Mutating a minibinder against benzoyl-CoA oxygenase

The target is bacterial benzoyl-CoA oxygenase: MAPAPGPSAAAPETASLWSALRDVRDPEFPISVVDLGLVYDIRRAGARVEVDLTFTATACPCMDFIRDDVRDRLLKEPGVEEVEIRVVWDPPWTVDRMTEEGRAALRRLGVAA

The starting minibinder is: SVYARFMSVARKLLRMMLDPGDFSPEEREEIIEAFLELLKEYEDEAREYLERFKRARREGDDWELARTAILAVKFVDKNLN

Modelled complex:
């Protein structure tokens, strides 16, 4: 599998946007959409932001909820006026997409009392 | 408590998903059976989680097993404690 993308590889002009999306959590699995590996790309042109977003299953009932949360969160960032979300299915998501930070968070949950 | 029973096994499913090489095939089956038995004990209340867990088991999908288990724990915490 290709290495998981993450905020450490983000271009300087989008780094704050990647960081902002760490506030958006999967409603079914409690880690951020970034750490779960659902955000494939973020692009910015002035006040317009585009996000390539995927999901772990094609029949996920939460897709609209996550899209709305991503949009709402990014609109709070300085200078962002428009957010376009593209749902992408290629390449398909796999568990290898999770960041090391996401894996660590789940490990803590797995050993926490 | 019902929550503690479910969460104890769900944590093992999480570890199995994250580090599958740490578990023998026998250990894997024991963990899956343990959670399945919990779901069956509460089948009337947890039917959708039971069916989802069975499907994930058939497909060998450790991610879906762990995800379903966490959702079931949340359900139990809200509705059965």
């Amino acid at each position: 599998m290709a290495p998981a993308p993450g905020p450490s590889a983000a271009a300087p002009e989008t780094a704050s946007l990647w960081s902002a999306l760490r506030d958006v959590r999967d409603p079914e699995f409690p880690i951020s959409v970034v750490d779960l590996g659902l955000v494939y790309d973020i692009r910015r042109a002035g006040a317009r932001v585009e996000v390539d977003l995927t999901f772990t299953a094609t029949a996920c009932p939460c897709m609209d909820f996550i899209r709305d949360d991503v949009r709402d969160r990014l609109l709070k960032e300085p200078g962002v006026e428009e957010v376009e979300i593209r749902v992408v299915w290629d390449p398909p998501w796999t568990v290898d997409r999770m960041t090391e930070e996401g894996r660590a968070a789940l490990r803590r949950l797995g050993v926490a009392a | 408590s019902v929550y503690a029973r479910f969460m104890s096994v769900a944590r093992k499913l999480l570890r199995m998903m994250l580090d599958p090489g740490d578990f023998s095939p026998e250990e894997r089956e024991e963990i899956i059976e343990a959670f399945l038995e919990l779901l069956k004990e509460y089948e009337d209340e947890a039917r959708e989680y039971l069916e989802r867990f069975k499907r994930a088991r058939r497909e060998g999908d450790d991610w879906e097993l762990a995800r379903t288990a966490i959702l079931a724990v949340k359900f139990v915490d809200k509705n059965l404690n």

All structures and outcomes here are computed rather than measured, and real binding may differ.

We begin with L18M/L71D. The binder's L18, in helix 1, rests against target R103, L106 and R107, while its L71, in helix 3, lies against target E28. I'd call this mutant a heavy loser for predicted binding. No reliable complex emerges. An aspartate could repel target E28, but the methionine may share the blame.

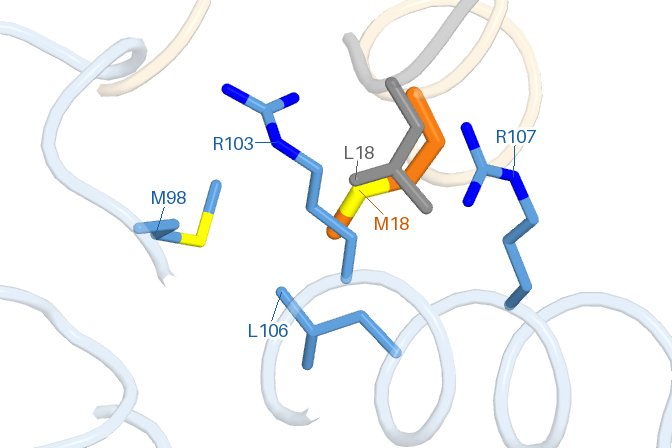
L18M laid onto the earlier pose near target M98, R103, L106 and R107, with the old side chain gray, the new one orange and target residues blue. The close-ups each come from a single predicted structure, whose polar contacts are dashed; the text goes by what most predictions agree on, which may be fewer bonds.

The binder is next changed by L14D/W63M. L14 in helix 1 touches target L109, and W63 in helix 3 spans target F29, L36, T56 and W93. What follows for binding is a large predicted impairment. The binder finds no convincing placement, plausibly because a charge is costly to bury against a leucine, though the two mutations are not separated.

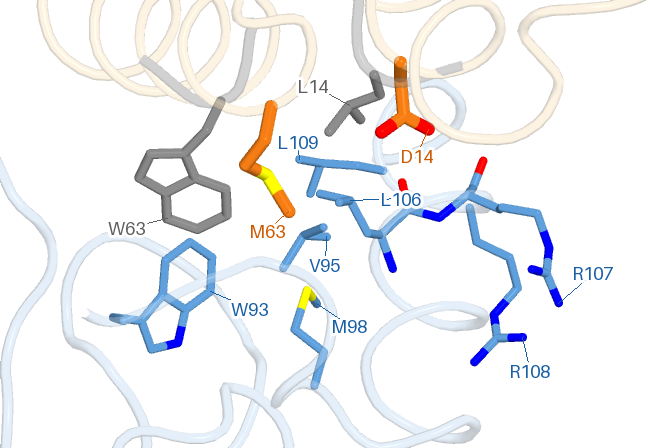
L14D/W63M with target W93, M98, L106 and L109.

L71A trims the leucine beside target E28. This mutant is predicted to leave the binder about as able to bind as before. Alanine still touches E28, so leucine's bulk seems dispensable. The mutation is not carried forward.

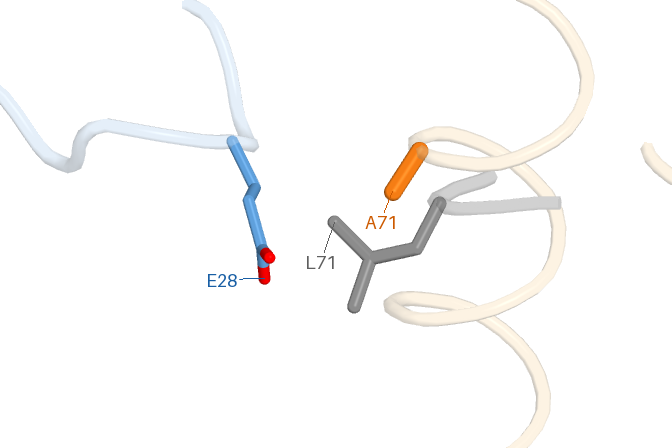
L71A beside target E28.

R15T/L18E alters two helix 1 residues: R15 grazes target G110 and V111, and L18 leans on target R103, L106 and R107. The computed outcome is a strongly destabilized complex. Its geometry is uncertain, but I suspect that, despite the nearby arginines, this spot needs a nonpolar surface against their stems.

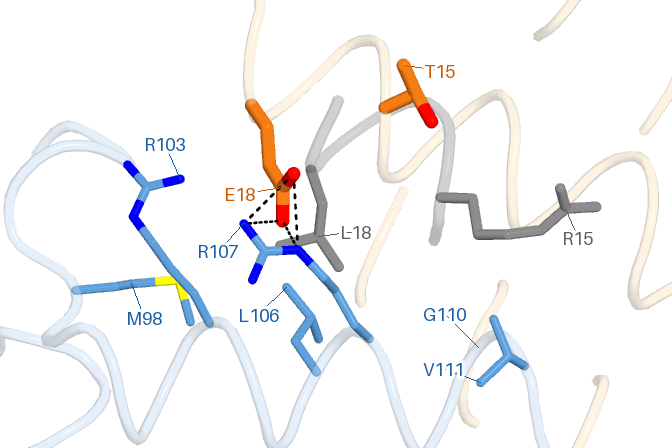
R15T/L18E with target R103, L106, R107, G110 and V111.

W63Y/D77E swaps the ring lying on target F29, L36, T56 and W93, and lengthens a helix 3 acid that has no steady partner. Predicted binding is on par with the best design so far, so we keep the starting sequence. Tyrosine retains those neighbours and adds target M98, apparently a fair substitute. Binder E77 remains unengaged, and binder R11 loses its hydrogen bond to the backbone of target A112.

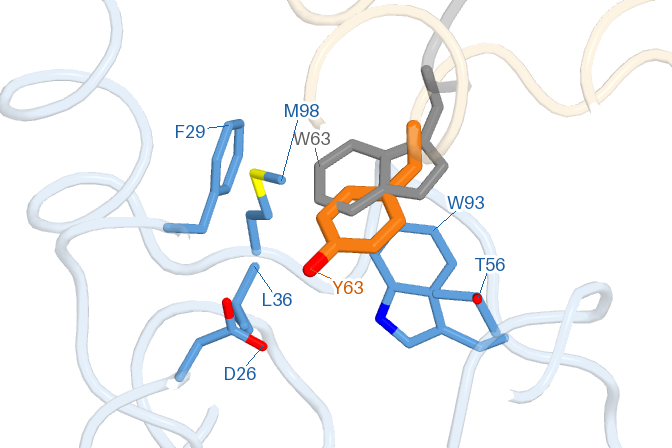
W63Y among target F29, L36, T56, W93 and M98.

R67D/I70T changes two helix 3 residues that touch target F29; R67 also makes a salt bridge to target E28 and a hydrogen bond to target T56. Modelled affinity shows a steep decline. There is no trustworthy pose. Probably the reversed charge repels E28, and threonine may also cover the phenyl ring less well.

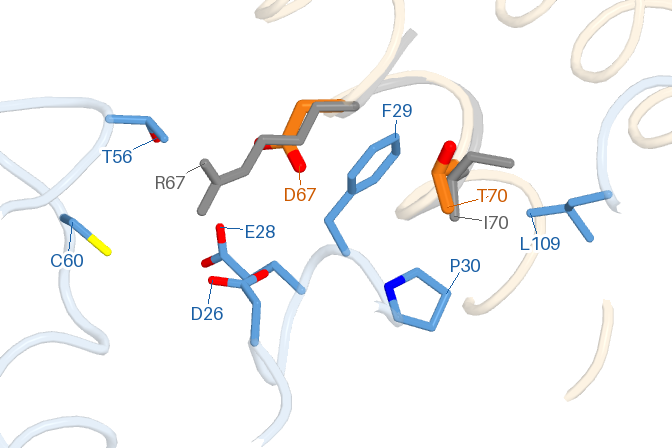
R67D/I70T laid onto the earlier pose near target D26, E28, F29 and T56.

W63N/I70V shrinks both the tryptophan over target F29, L36, T56 and W93 and the isoleucine on target F29. I'd call it a big winner for predicted binding, and both mutations are carried forward. N63 hydrogen bonds to target T56 and still touches W93, while V70 meets target F29 and L109. Elsewhere, binder A66 reaches target F29, binder M7 reaches target G110, and binder D19 gains a salt bridge to target R103. Binder R11 gives up its contact with target G110 and its hydrogen bond to A112. The smaller side chains may let the helices seat more snugly, but neither mutation can be credited alone.

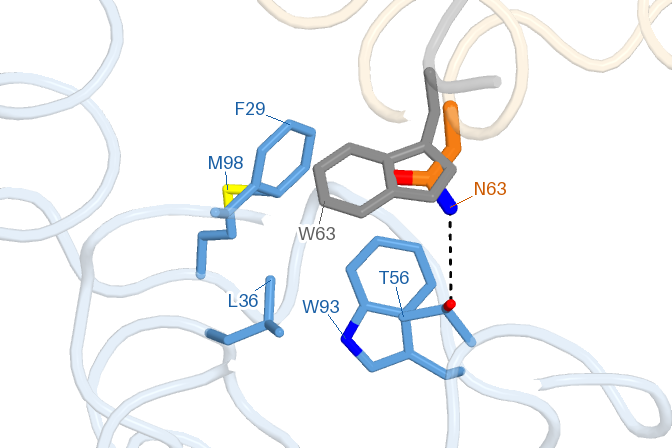
W63N among target F29, L36, T56, W93 and M98.

On this new background comes R15I/D19K. R15 only brushes target R107, while D19, in the loop after helix 1, forms salt bridges with target R103 and R107. The mutant is expected to be far less able to bind. No dependable arrangement is found, most likely because lysine brings a positive charge up to two arginines, although losing R15 could contribute.

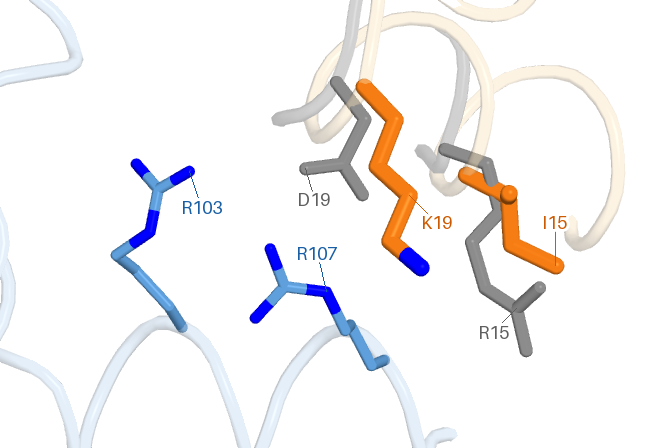
R15I/D19K laid onto the earlier pose near target R103 and R107.

L18R replaces a leucine that now lies against target R103 and hydrogen bonds to it through the backbone. The predicted outcome is severe destabilization of the complex. This single mutation is enough to leave the pose unresolved, presumably because arginine is both large and repelled by this basic target helix.

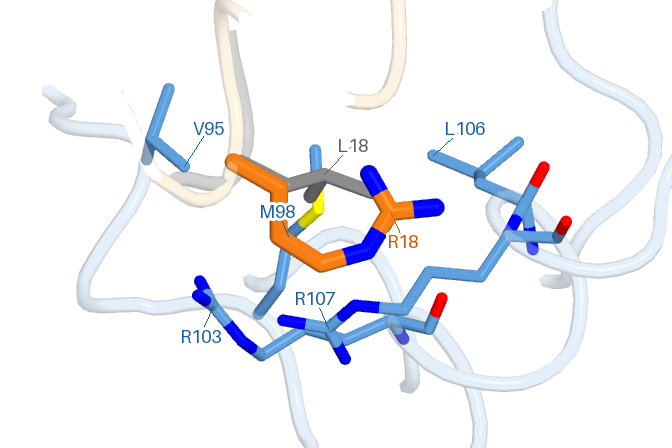
L18R laid onto the earlier pose near target M98, R103, L106 and R107.

In M17L/R67F, the helix 1 methionine touches target F29, V95 and M98, and the arginine now pairs with target D26 and E28 while lying on F29. Computed binding is much worse than for the best design so far. I have no firm structure to read, but phenylalanine cannot make those salt bridges, and branched leucine may fit poorly where flexible methionine sat.

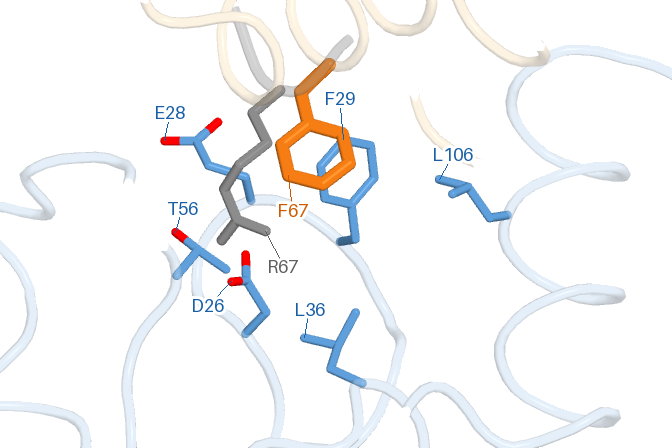
R67F with target D26, E28, F29 and T56.

L18N/R67V removes the leucine against target R103 and the arginine bridging target D26 and E28. Predicted affinity falls sharply. The binder has no clear position, perhaps because it loses nonpolar packing on one helix and charge pairing on another.

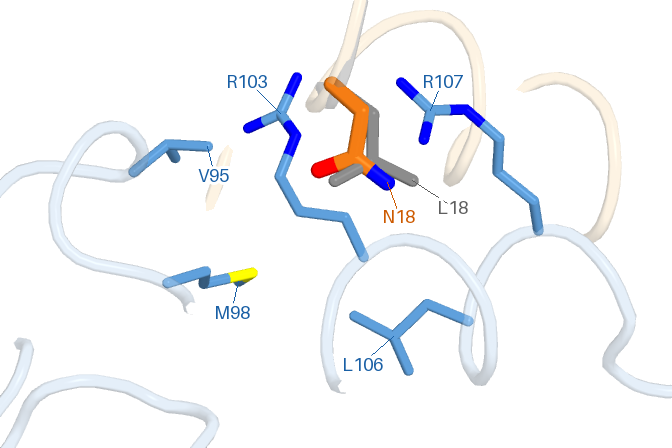
L18N laid onto the earlier pose near target M98, R103, L106 and R107.

Y3V/V70F changes a helix 1 tyrosine that skims target G110 and the valine contacting target F29 and L109. Modelled affinity declines greatly from the best design so far. The pose shifts: F70 sits on target F29, T56 and W93, and V3 has no steady partner. Binder M7 leaves target G110 and gains E28 and F29, while binder R11 and L14 lose their hydrogen bond and packing, respectively, with target L109. The ring seems too big for the valine's place, and accommodating it may drag helix 1 out of position.

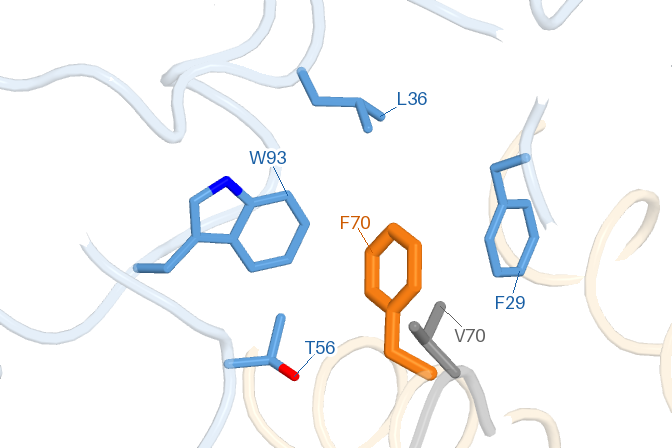
V70F, with the old binder laid onto the new pose, near target F29, L36, T56 and W93.

L14M/R52H alters the leucine now touching target F29 and L109, and the helix 2 arginine paired with target E28. I'd call this a loser by a wide margin for predicted binding. It yields no credible complex. Histidine, shorter and mostly neutral, probably cannot keep the salt bridge; methionine's share is unknown.

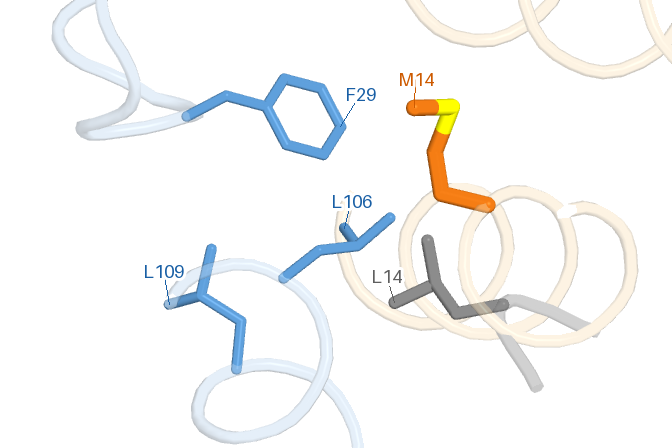
L14M with target F29, L106 and L109.

The binder is then changed by L18R/N63Y, at the leucine on target R103 and the asparagine by target T56 and W93. A major impairment of binding is predicted. The placement is unreliable, as with L18R alone, so we learn little about the tyrosine.

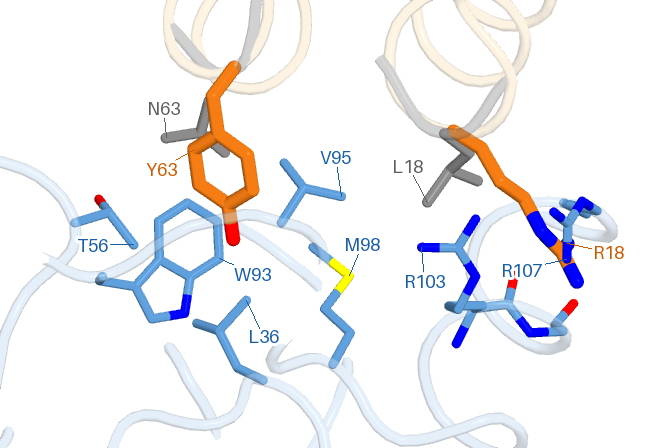
L18R/N63Y laid onto the earlier pose near target T56, W93, R103 and R107.

M17V/L71E replaces the methionine on target F29, V95 and M98 and the leucine beside target E28. This is expected to leave the binder much less able to bind. Without a settled pose, I can only infer that valine falls short of that nonpolar patch, that glutamate repels E28, or both.

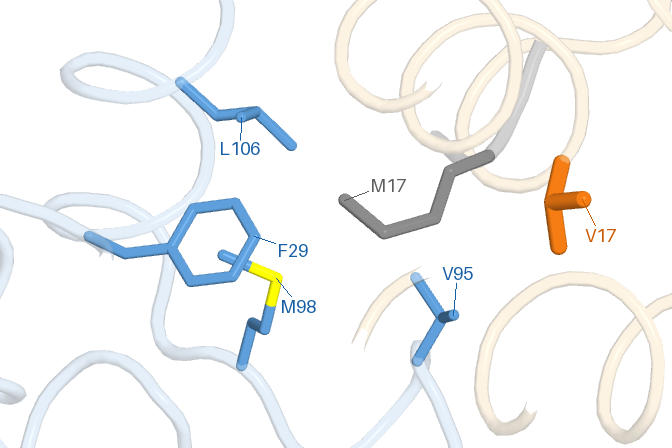
M17V with target F29, V95, M98 and L106.

L14I moves the branch point of the side chain touching target F29 and L109. The computed outcome is a more stable complex, and the mutation is kept. I14 holds on to target L109 and trades F29 for L106. Its shape may suit that target leucine pair better, although the contacts alone do not explain the gain.

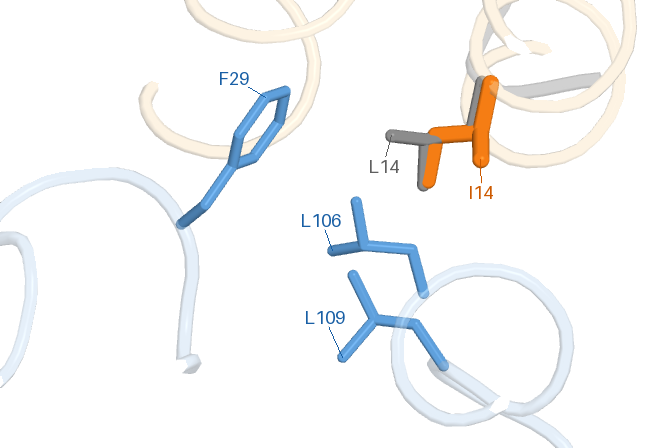
L14I with target F29, L106 and L109.

R67Y replaces the arginine that pairs with target D26 and E28 and lies on F29. Predicted binding is far worse than for the best design so far. No well-defined complex remains. Since tyrosine can also pack and hydrogen bond, this single mutation suggests that arginine's charge and reach are what matter.

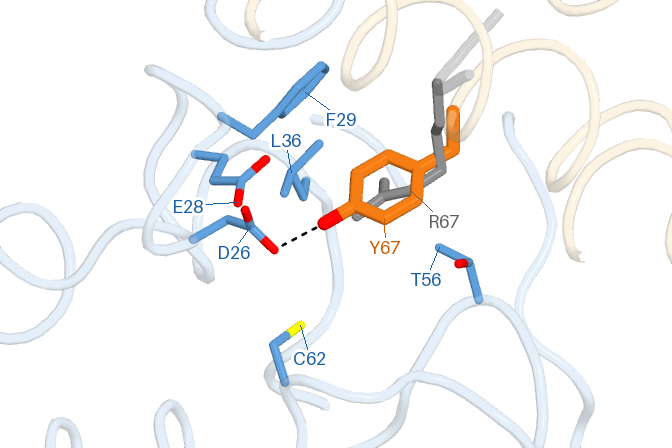
R67Y with target D26, E28, F29 and T56.

The best design overall carries L14I/W63N/I70V and is predicted to bind far better than the start, with a confidently modelled interface: SVYARFMSVARKLIRMMLDPGDFSPEEREEIIEAFLELLKEYEDEAREYLERFKRARREGDDNELARTAVLAVKFVDKNLN

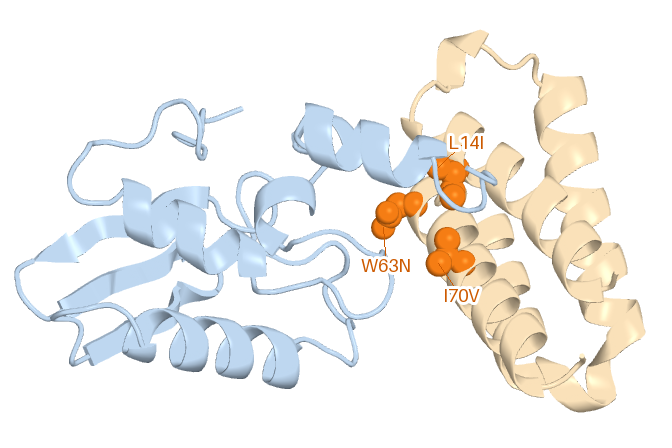
The whole final complex, with the target pale blue, the binder pale orange and the L14I/W63N/I70V side chains as orange spheres.

The predictions favor a closely fitted nonpolar centre flanked by complementary charges. Binder M7, I14, M17, A66 and V70 together cover target F29, V95, M98, L106 and L109. Isoleucine is preferred to leucine at binder position 14, and the small N63/V70 pair to the bulkier original. In the final model N63 touches target W93 without the T56 hydrogen bond, so that bond seems optional.

On the target's acidic loop, the predictions favor binder R67 against target D26 and E28, supported by binder R52 and by a hydrogen bond from binder K74 to the E28 backbone. Binder position 71 accepts leucine or alanine, at least in the starting design. On the target's basic helix, they favor binder L18 against target R103 and R107, binder D19 paired with R107, and binder R11 hydrogen bonding to the backbone of target R107 and L109.

The clearest things to avoid in the binder are arginine at 18 and tyrosine at 67, each tested alone. The double mutants also caution, less directly, against other replacements at those positions, acids at 14 or 71, a positive charge at 19, a large ring at 70, and giving up M17 or R52.